# A nanobody against the helical face of a BMC domain

The starting design is a 112-residue nanobody modelled against a BMC domain-containing protein from a Tectomicrobia bacterium. All structures and binding effects described here are computed, and none is measured.

Target: MPQISLGLVEVRSYVALIEAIDAMLKAANVKIIQYEKVGGGLVSVCISGDIGAVRVAIEAGQAVASRISEAKSALIANPNQELFPLLNANPSVSTL

Starting design: EVQLVESGGGLVQAGGSLRLSCVASGITDGLNFMAWYRQPPGNERDWVATITRNGTVYADSVKGRFTVSRDNAKNTLYLQMNSLEPEDTATYYCWDIFRRIWGQGTLVTVSS

Predicted complex (target, then binder):
Amino acid sequence: MPQISLGLVEVRSYVALIEAIDAMLKAANVKIIQYEKVGGGLVSVCISGDIGAVRVAIEAGQAVASRISEAKSALIANPNQELFPLLNANPSVSTL
Amino acid sequence: EVQLVESGGGLVQAGGSLRLSCVASGITDGLNFMAWYRQPPGNERDWVATITRNGTVYADSVKGRFTVSRDNAKNTLYLQMNSLEPEDTATYYCWDIFRRIWGQGTLVTVSS
């Protein structure tokens, strides 16, 4: 069965995050599954898709966002099943 | 200033092959974030493939038949299309993701 991979992009500018999201959705077949405001200007997004799609998407998203804000990304190739409920949680609530 | 020009389209029979080129002018730092899209007659543009610095990814409908590549010395992006099907008939566009620039397109017609 195809596995779902996760990609995360984190920036310190909401505008940079929106630019990253747009680039990611146009670069590969991926879905947005979580958006989170951490506070102090730190914002992040998590996407899902197959590993090749997610890798390409977060690379493009990070490159585009870096024009505005320092951007970090991460790929989780084979996420533990218990991560998925946590990523759907409300940004202000750390629950399933 | 910066322009993308596609070429290599034409009429081909099902099962055949074509190689498309996308030549960029006015670029000095390479074609590091590029995609191919296609627009079938009467439809919206559909994503085909993306190439970044470190990876490539393809739409499910073209995996195993299409290969994207680039030659940064020539500022050229390529799409090798094999085992063509009538459903691949479309105008093909290259897209510079970073600079947000479209080419003008090249028509591919696949007949049975």

Numbering runs sequentially along each chain rather than following an antibody scheme. The nanobody sits on a mostly helical, alanine-rich surface. Its framework residues Y37 and W47 hydrogen-bond to the target backbone at K26 and A27, respectively, and F33 of CDR1 rests on target E59, A60 and A63. CDR2 gathers around target A27, V56 and E59, while CDR3 reaches the region of target A23, V64 and R67.

Each candidate is made from the best design so far, the incumbent, and compared with it.

## CDR2 around target E59 and A27

The N54G+V57Y variant is predicted to bind worse and is dropped. In the incumbent, binder N54 lies against target E59 and hydrogen-bonds to it through both backbone and side chain, while binder V57 covers target A53 and V56. The candidate has no reliable pose. Glycine removes the amide and tyrosine adds bulk, and either could be responsible.

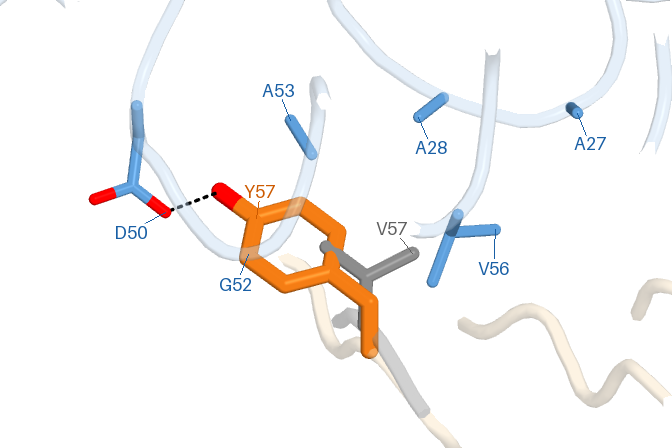
V57Y near target A27, A28, A53 and V56, with the old side chain in gray, the new one in orange and target residues in blue. Each close-up shows one of several predicted models, with close polar atoms joined by dashes; the text goes by what most predictions agree on, which may be fewer bonds.

Predicted affinity after N54K is reduced. Lysine might seem a natural partner for target E59, yet the candidate cannot be placed with confidence. The short asparagine amide probably offers a hydrogen-bond geometry that a long, flexible cation cannot reproduce.

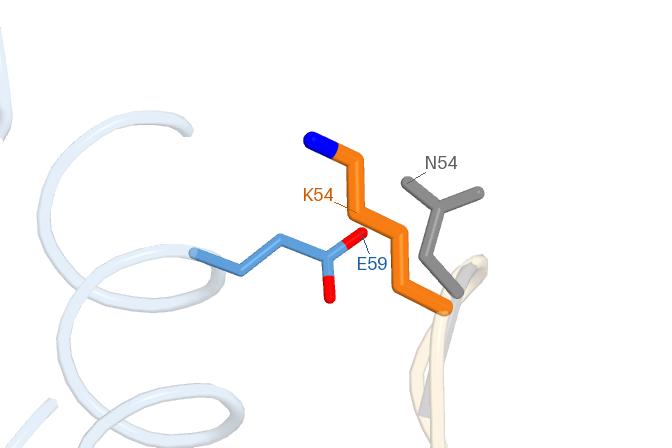
N54K beside target E59.

The computed binding call for T50W is a large loss. Binder T50 fits against target A27 and V56 and hydrogen-bonds to the A27 backbone. With tryptophan, no convincing complex forms in the model. A position so near the target's main chain probably has no room for an indole ring.

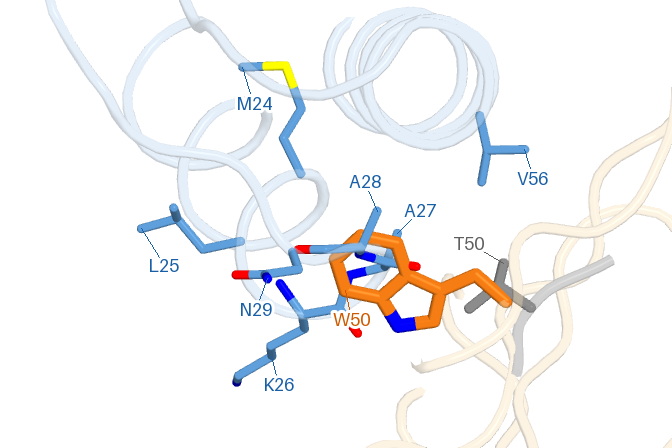
T50W, laid onto the earlier design's pose, near target K26, A27, A28 and V56.

## CDR3 between target A23 and R67

Mutant R100W shows greatly diminished binding in the prediction. Binder R100 forms salt bridges with target E19 and D22, though it also lies near the like charge of target R67. Tryptophan leaves the pose uncertain. It gives up the charge pairing and brings a bulky ring that may suit these polar surroundings poorly.

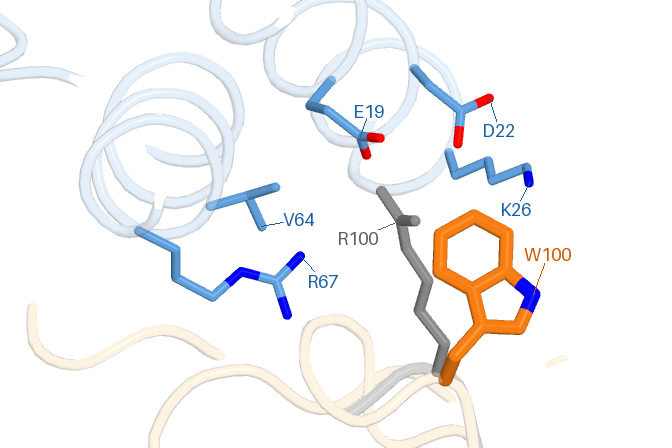
R100W, overlaid on the earlier pose, among target E19, D22, K26, V64 and R67.

With I97V, predicted binding weakens sharply. Binder I97 nestles against target A23 and A27, and the valine candidate has no dependable placement. Alanines project very little, so the binder may need the full reach of isoleucine to meet this surface.

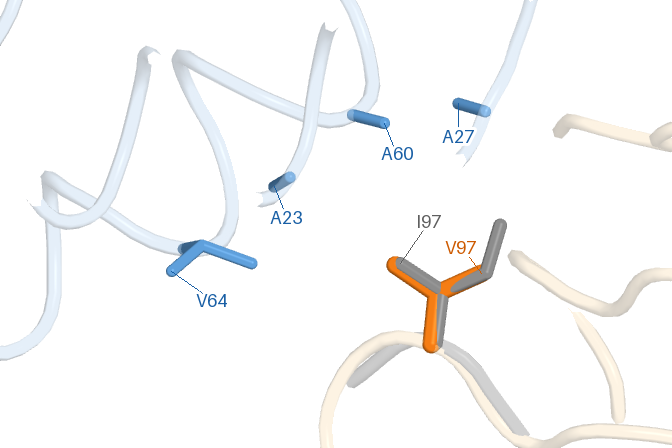
I97V, overlaid on the earlier pose, with target A23, A27, A60 and V64.

With R100Q, the modelled hold on the target is about unchanged, and the starting design remains the incumbent. Glutamine gives up the salt bridges and only grazes target V64 and R67. Elsewhere, binder I97 shifts from target A27 to A60, binder T52 gains contact with target V56, and binder R53 loses its backbone bond to target E59. Relief of the repulsion from R67 may help offset what is lost.

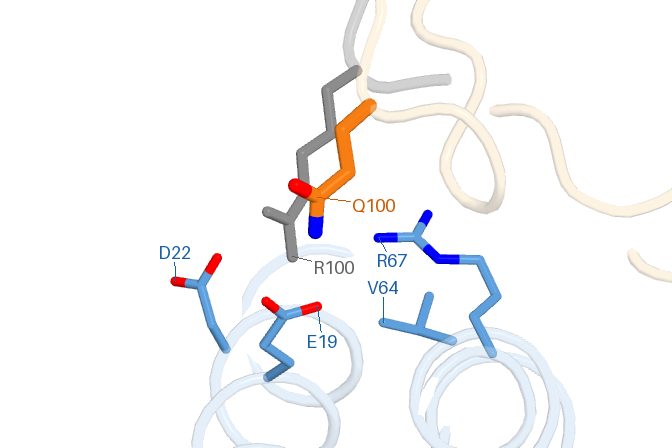
R100Q with target E19, D22, V64 and R67.

## The CDR2 strand and turn

The N54Y+V57Y variant is expected to bind far worse and is set aside. The amide that bonds to target E59 and the compact valine over target A53 and V56 both become large rings, and no trustworthy pose emerges. Crowding is plausible, but V57Y is not tested alone, so its share is unknown.

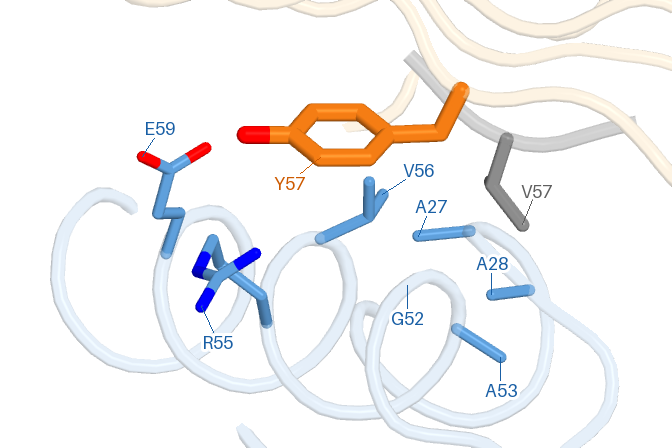
V57Y near target A53, R55, V56 and E59.

Computed affinity after T50V is greatly reduced. Valine has nearly the shape of threonine but carries a methyl in place of the hydroxyl, so its side chain cannot bond to the backbone of target A27. The pose becomes unreliable, suggesting that the hydrogen bond matters more here than added nonpolar surface.

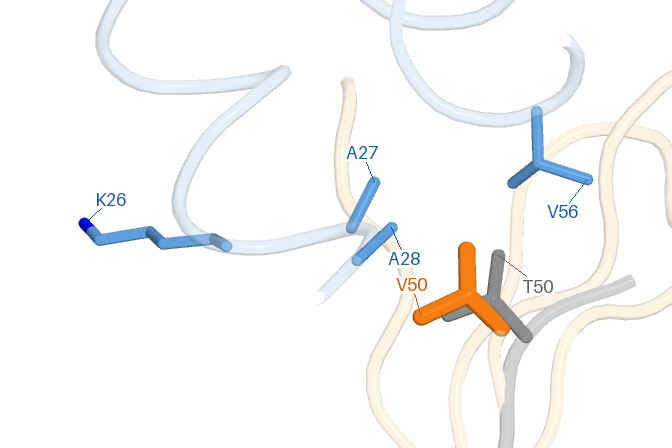
T50V, laid onto the earlier pose, with target K26, A27, A28 and V56.

The predicted binding call for R53Y is a large loss. Binder R53 hydrogen-bonds to target E59 through its backbone, which tyrosine could in principle also do, yet the candidate finds no clear placement. The contacts do not explain this result.

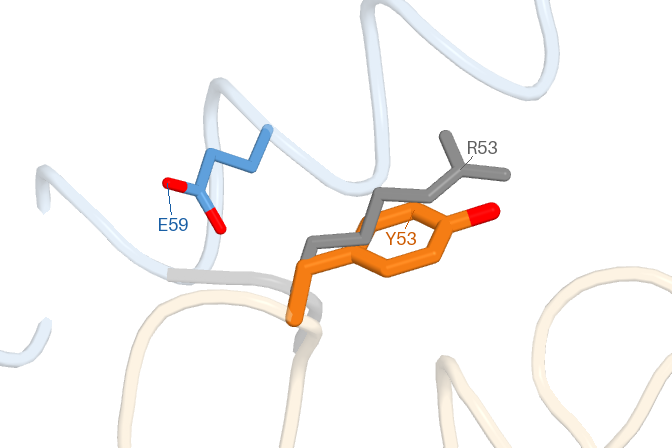
R53Y beside target E59.

Mutant T50S+R53L has enhanced predicted binding and becomes the incumbent. Binder S50 keeps the hydrogen bond to target A27 while shedding threonine's packing against target A27 and V56. Binder L53 keeps the backbone bond to target E59, and binder T52 now meets target V56. The smaller serine may let CDR2 settle more comfortably, although this comparison alone cannot separate the mutations.

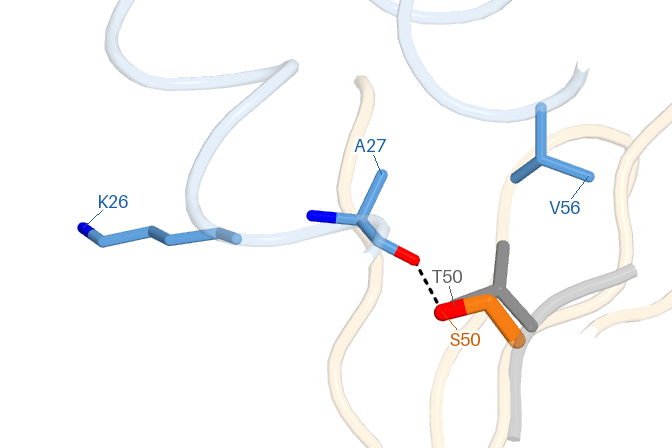
T50S with target K26, A27 and V56.

With L53R, predicted binding improves, and the restored arginine is carried forward. The backbone bond to target E59 is present either way. Arginine may help by placing positive charge in the neighbourhood of that glutamate, or by tolerating solvent better than leucine. The new incumbent differs from the start only by T50S, which assigns the earlier gain to serine.

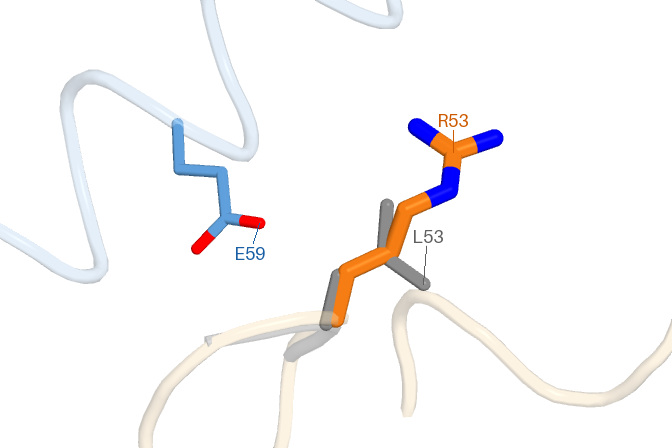
L53R beside target E59.

With S50N, the modelled hold on the target loosens greatly. In the incumbent, binder S50 both touches target A27 and bonds to its backbone. Asparagine can also donate a hydrogen bond, but it gives no well-defined complex. Together with the tryptophan and valine results, this suggests that the site needs a hydroxyl on a very small side chain.

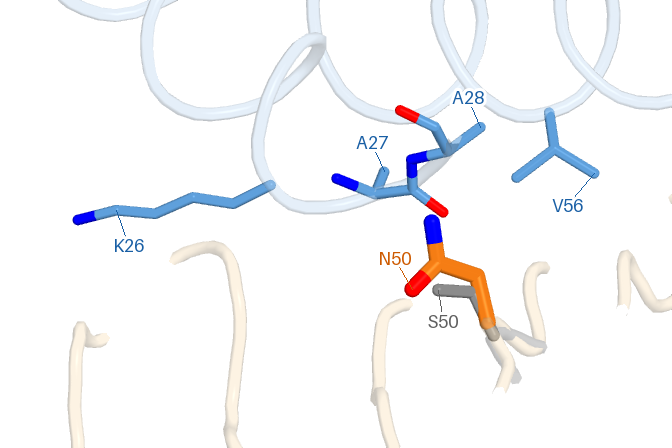
S50N, overlaid on the earlier pose, with target K26, A27, A28 and V56.

## Both loops and the acidic residues of the target

The R53A+R100K variant is predicted to bind far worse and is dropped. Binder A53 only brushes target E59. Binder K100 keeps a salt bridge to target E19 but lacks arginine's bridge to D22 and its bond to the E19 backbone. Binder W47 also loses its hydrogen bond to target A27, and binder W95 its packing against target K26. The losses spread across the interface and cannot be assigned to either mutation alone.

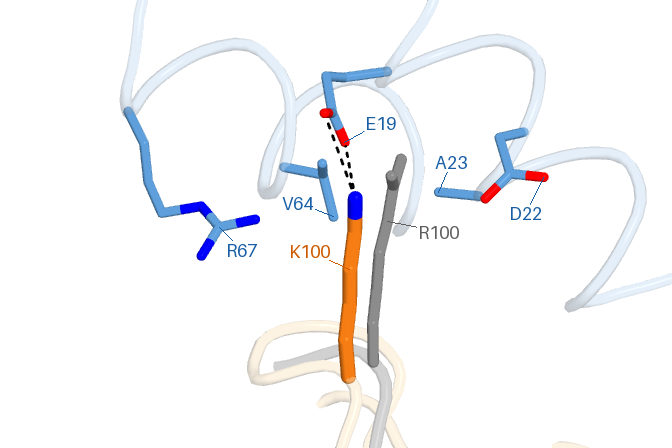
R100K among target E19, D22, A23, V64 and R67.

Expected affinity after T52L is greatly reduced. Binder T52, in CDR2, lies against target V56 and E59 and hydrogen-bonds to the glutamate. Leucine is larger and has no hydroxyl, and the candidate's pose is unresolved. The missing bond, the extra bulk or both could account for this.

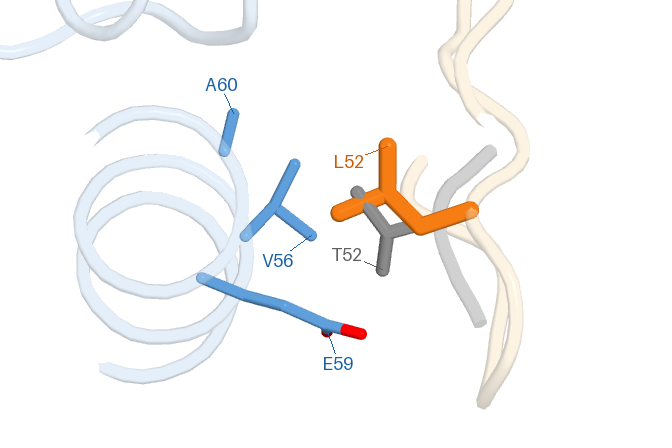
T52L with target V56, E59 and A60.

The computed binding call for R100N is a gain, and the mutation joins T50S in the incumbent. Binder N100 makes no persistent target contact, so the interactions with target E19 and D22 disappear along with the repulsion from target R67. Binder I97 moves from target A23 and A27 onto A60, which binder F33 no longer touches. A short, neutral side chain may spare CDR3 the cost of confining an arginine near another positive charge. The contacts do not show why asparagine outperforms glutamine.

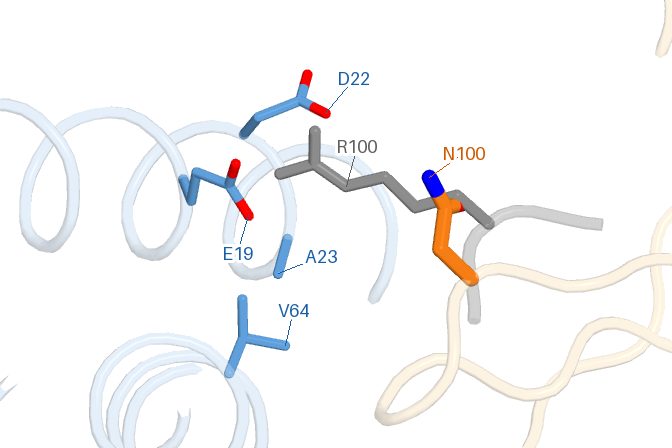
R100N with target E19, D22, A23 and V64.

## Packing over target A60, V56 and K26

Mutant I97V, now made alongside S50 and N100, has greatly diminished predicted binding. The isoleucine rests on target A60 in this incumbent, and shortening it again leaves no reliable pose. The same result in both backgrounds suggests that its reach matters whichever alanine it meets.

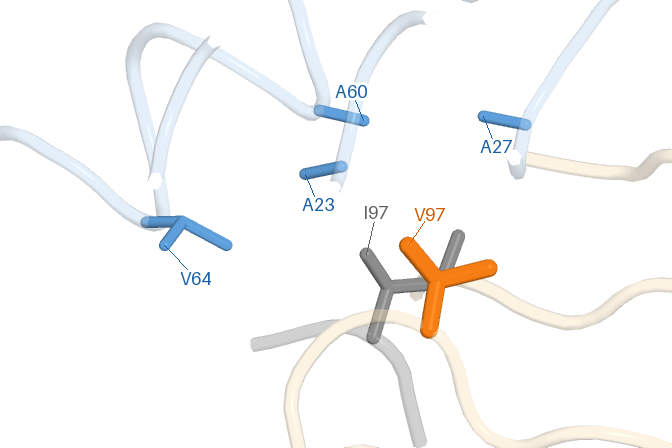
I97V with target A23, A27, A60 and V64.

With T56P, modelled binding weakens severely. Binder T56, in CDR2, makes only glancing contact with target V56, yet the proline candidate cannot be placed with confidence. Proline restricts the backbone and removes its amide hydrogen, so it may distort the loop that faces target E59.

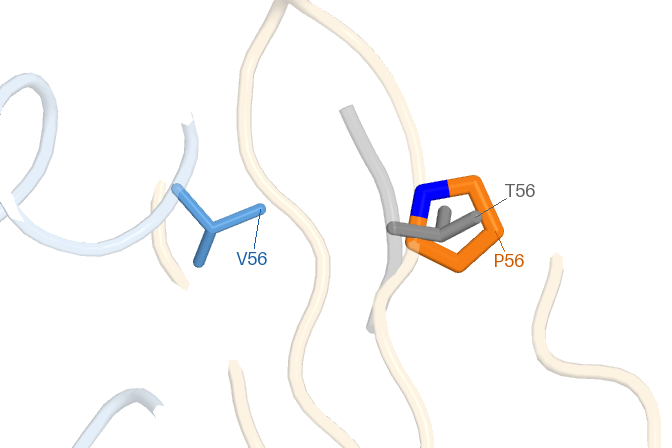
Binder mutation T56P beside target V56.

With W95Y, the predicted hold on the target is essentially unchanged, and the incumbent stays. Either ring at this CDR3 position lies against target K26. Binder F33 replaces I97 on target A60, while binder Y37 and W47 gain packing against target K26 and N29, respectively. Both aromatics appear able to cover the lysine, and the added contacts bring no net advantage.

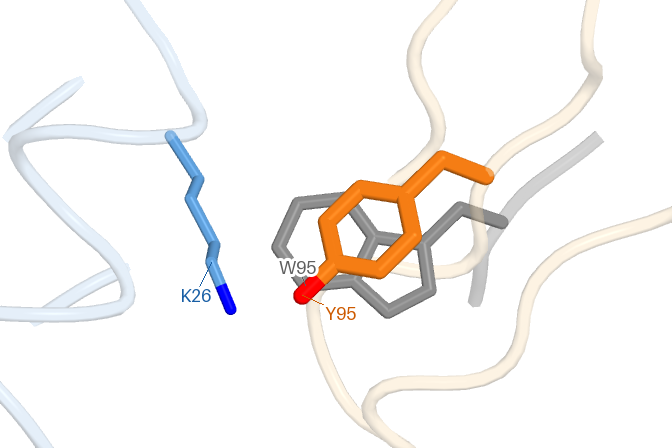
W95Y beside target K26.

## The whole interface

The best design of the series is the starting nanobody with T50S+R100N. It has a confidently modelled interface and is predicted to bind far better than the start.

Final design: EVQLVESGGGLVQAGGSLRLSCVASGITDGLNFMAWYRQPPGNERDWVASITRNGTVYADSVKGRFTVSRDNAKNTLYLQMNSLEPEDTATYYCWDIFRNIWGQGTLVTVSS

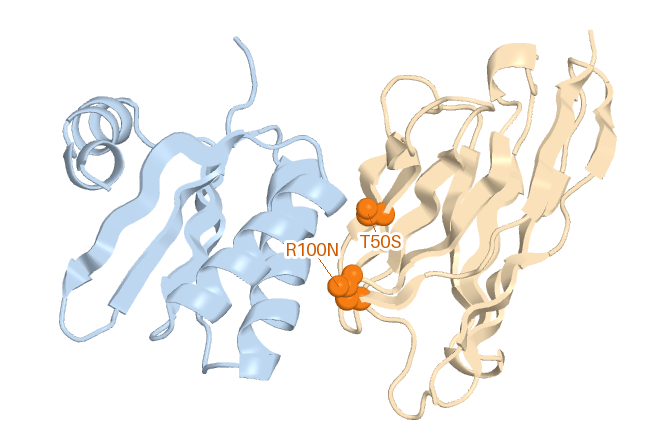
The final complex, with the target in pale blue, the binder in pale orange and the side chains from T50S and R100N as orange spheres.

The predictions favor a binder that anchors CDR2 with small polar side chains. Serine is preferred at binder position 50, where it bonds to the backbone of target A27, and T52 and N54 engage target E59. Arginine is the best residue tried at binder position 53, even though its contact is through the backbone.

Nonpolar packing surrounds these bonds. The predictions favor isoleucine over valine at binder position 97 and accept tryptophan or tyrosine at 95. Binder F33, Y37, W47, V57 and F98 also line the interface, though none is varied alone. At binder position 100, a short neutral amide is favored over a salt-bridging arginine.

The predictions argue against removing the hydroxyl or adding bulk at binder positions 50 and 52, replacing N54, shortening I97, placing a large aromatic at 53 or 100, and putting proline at 56.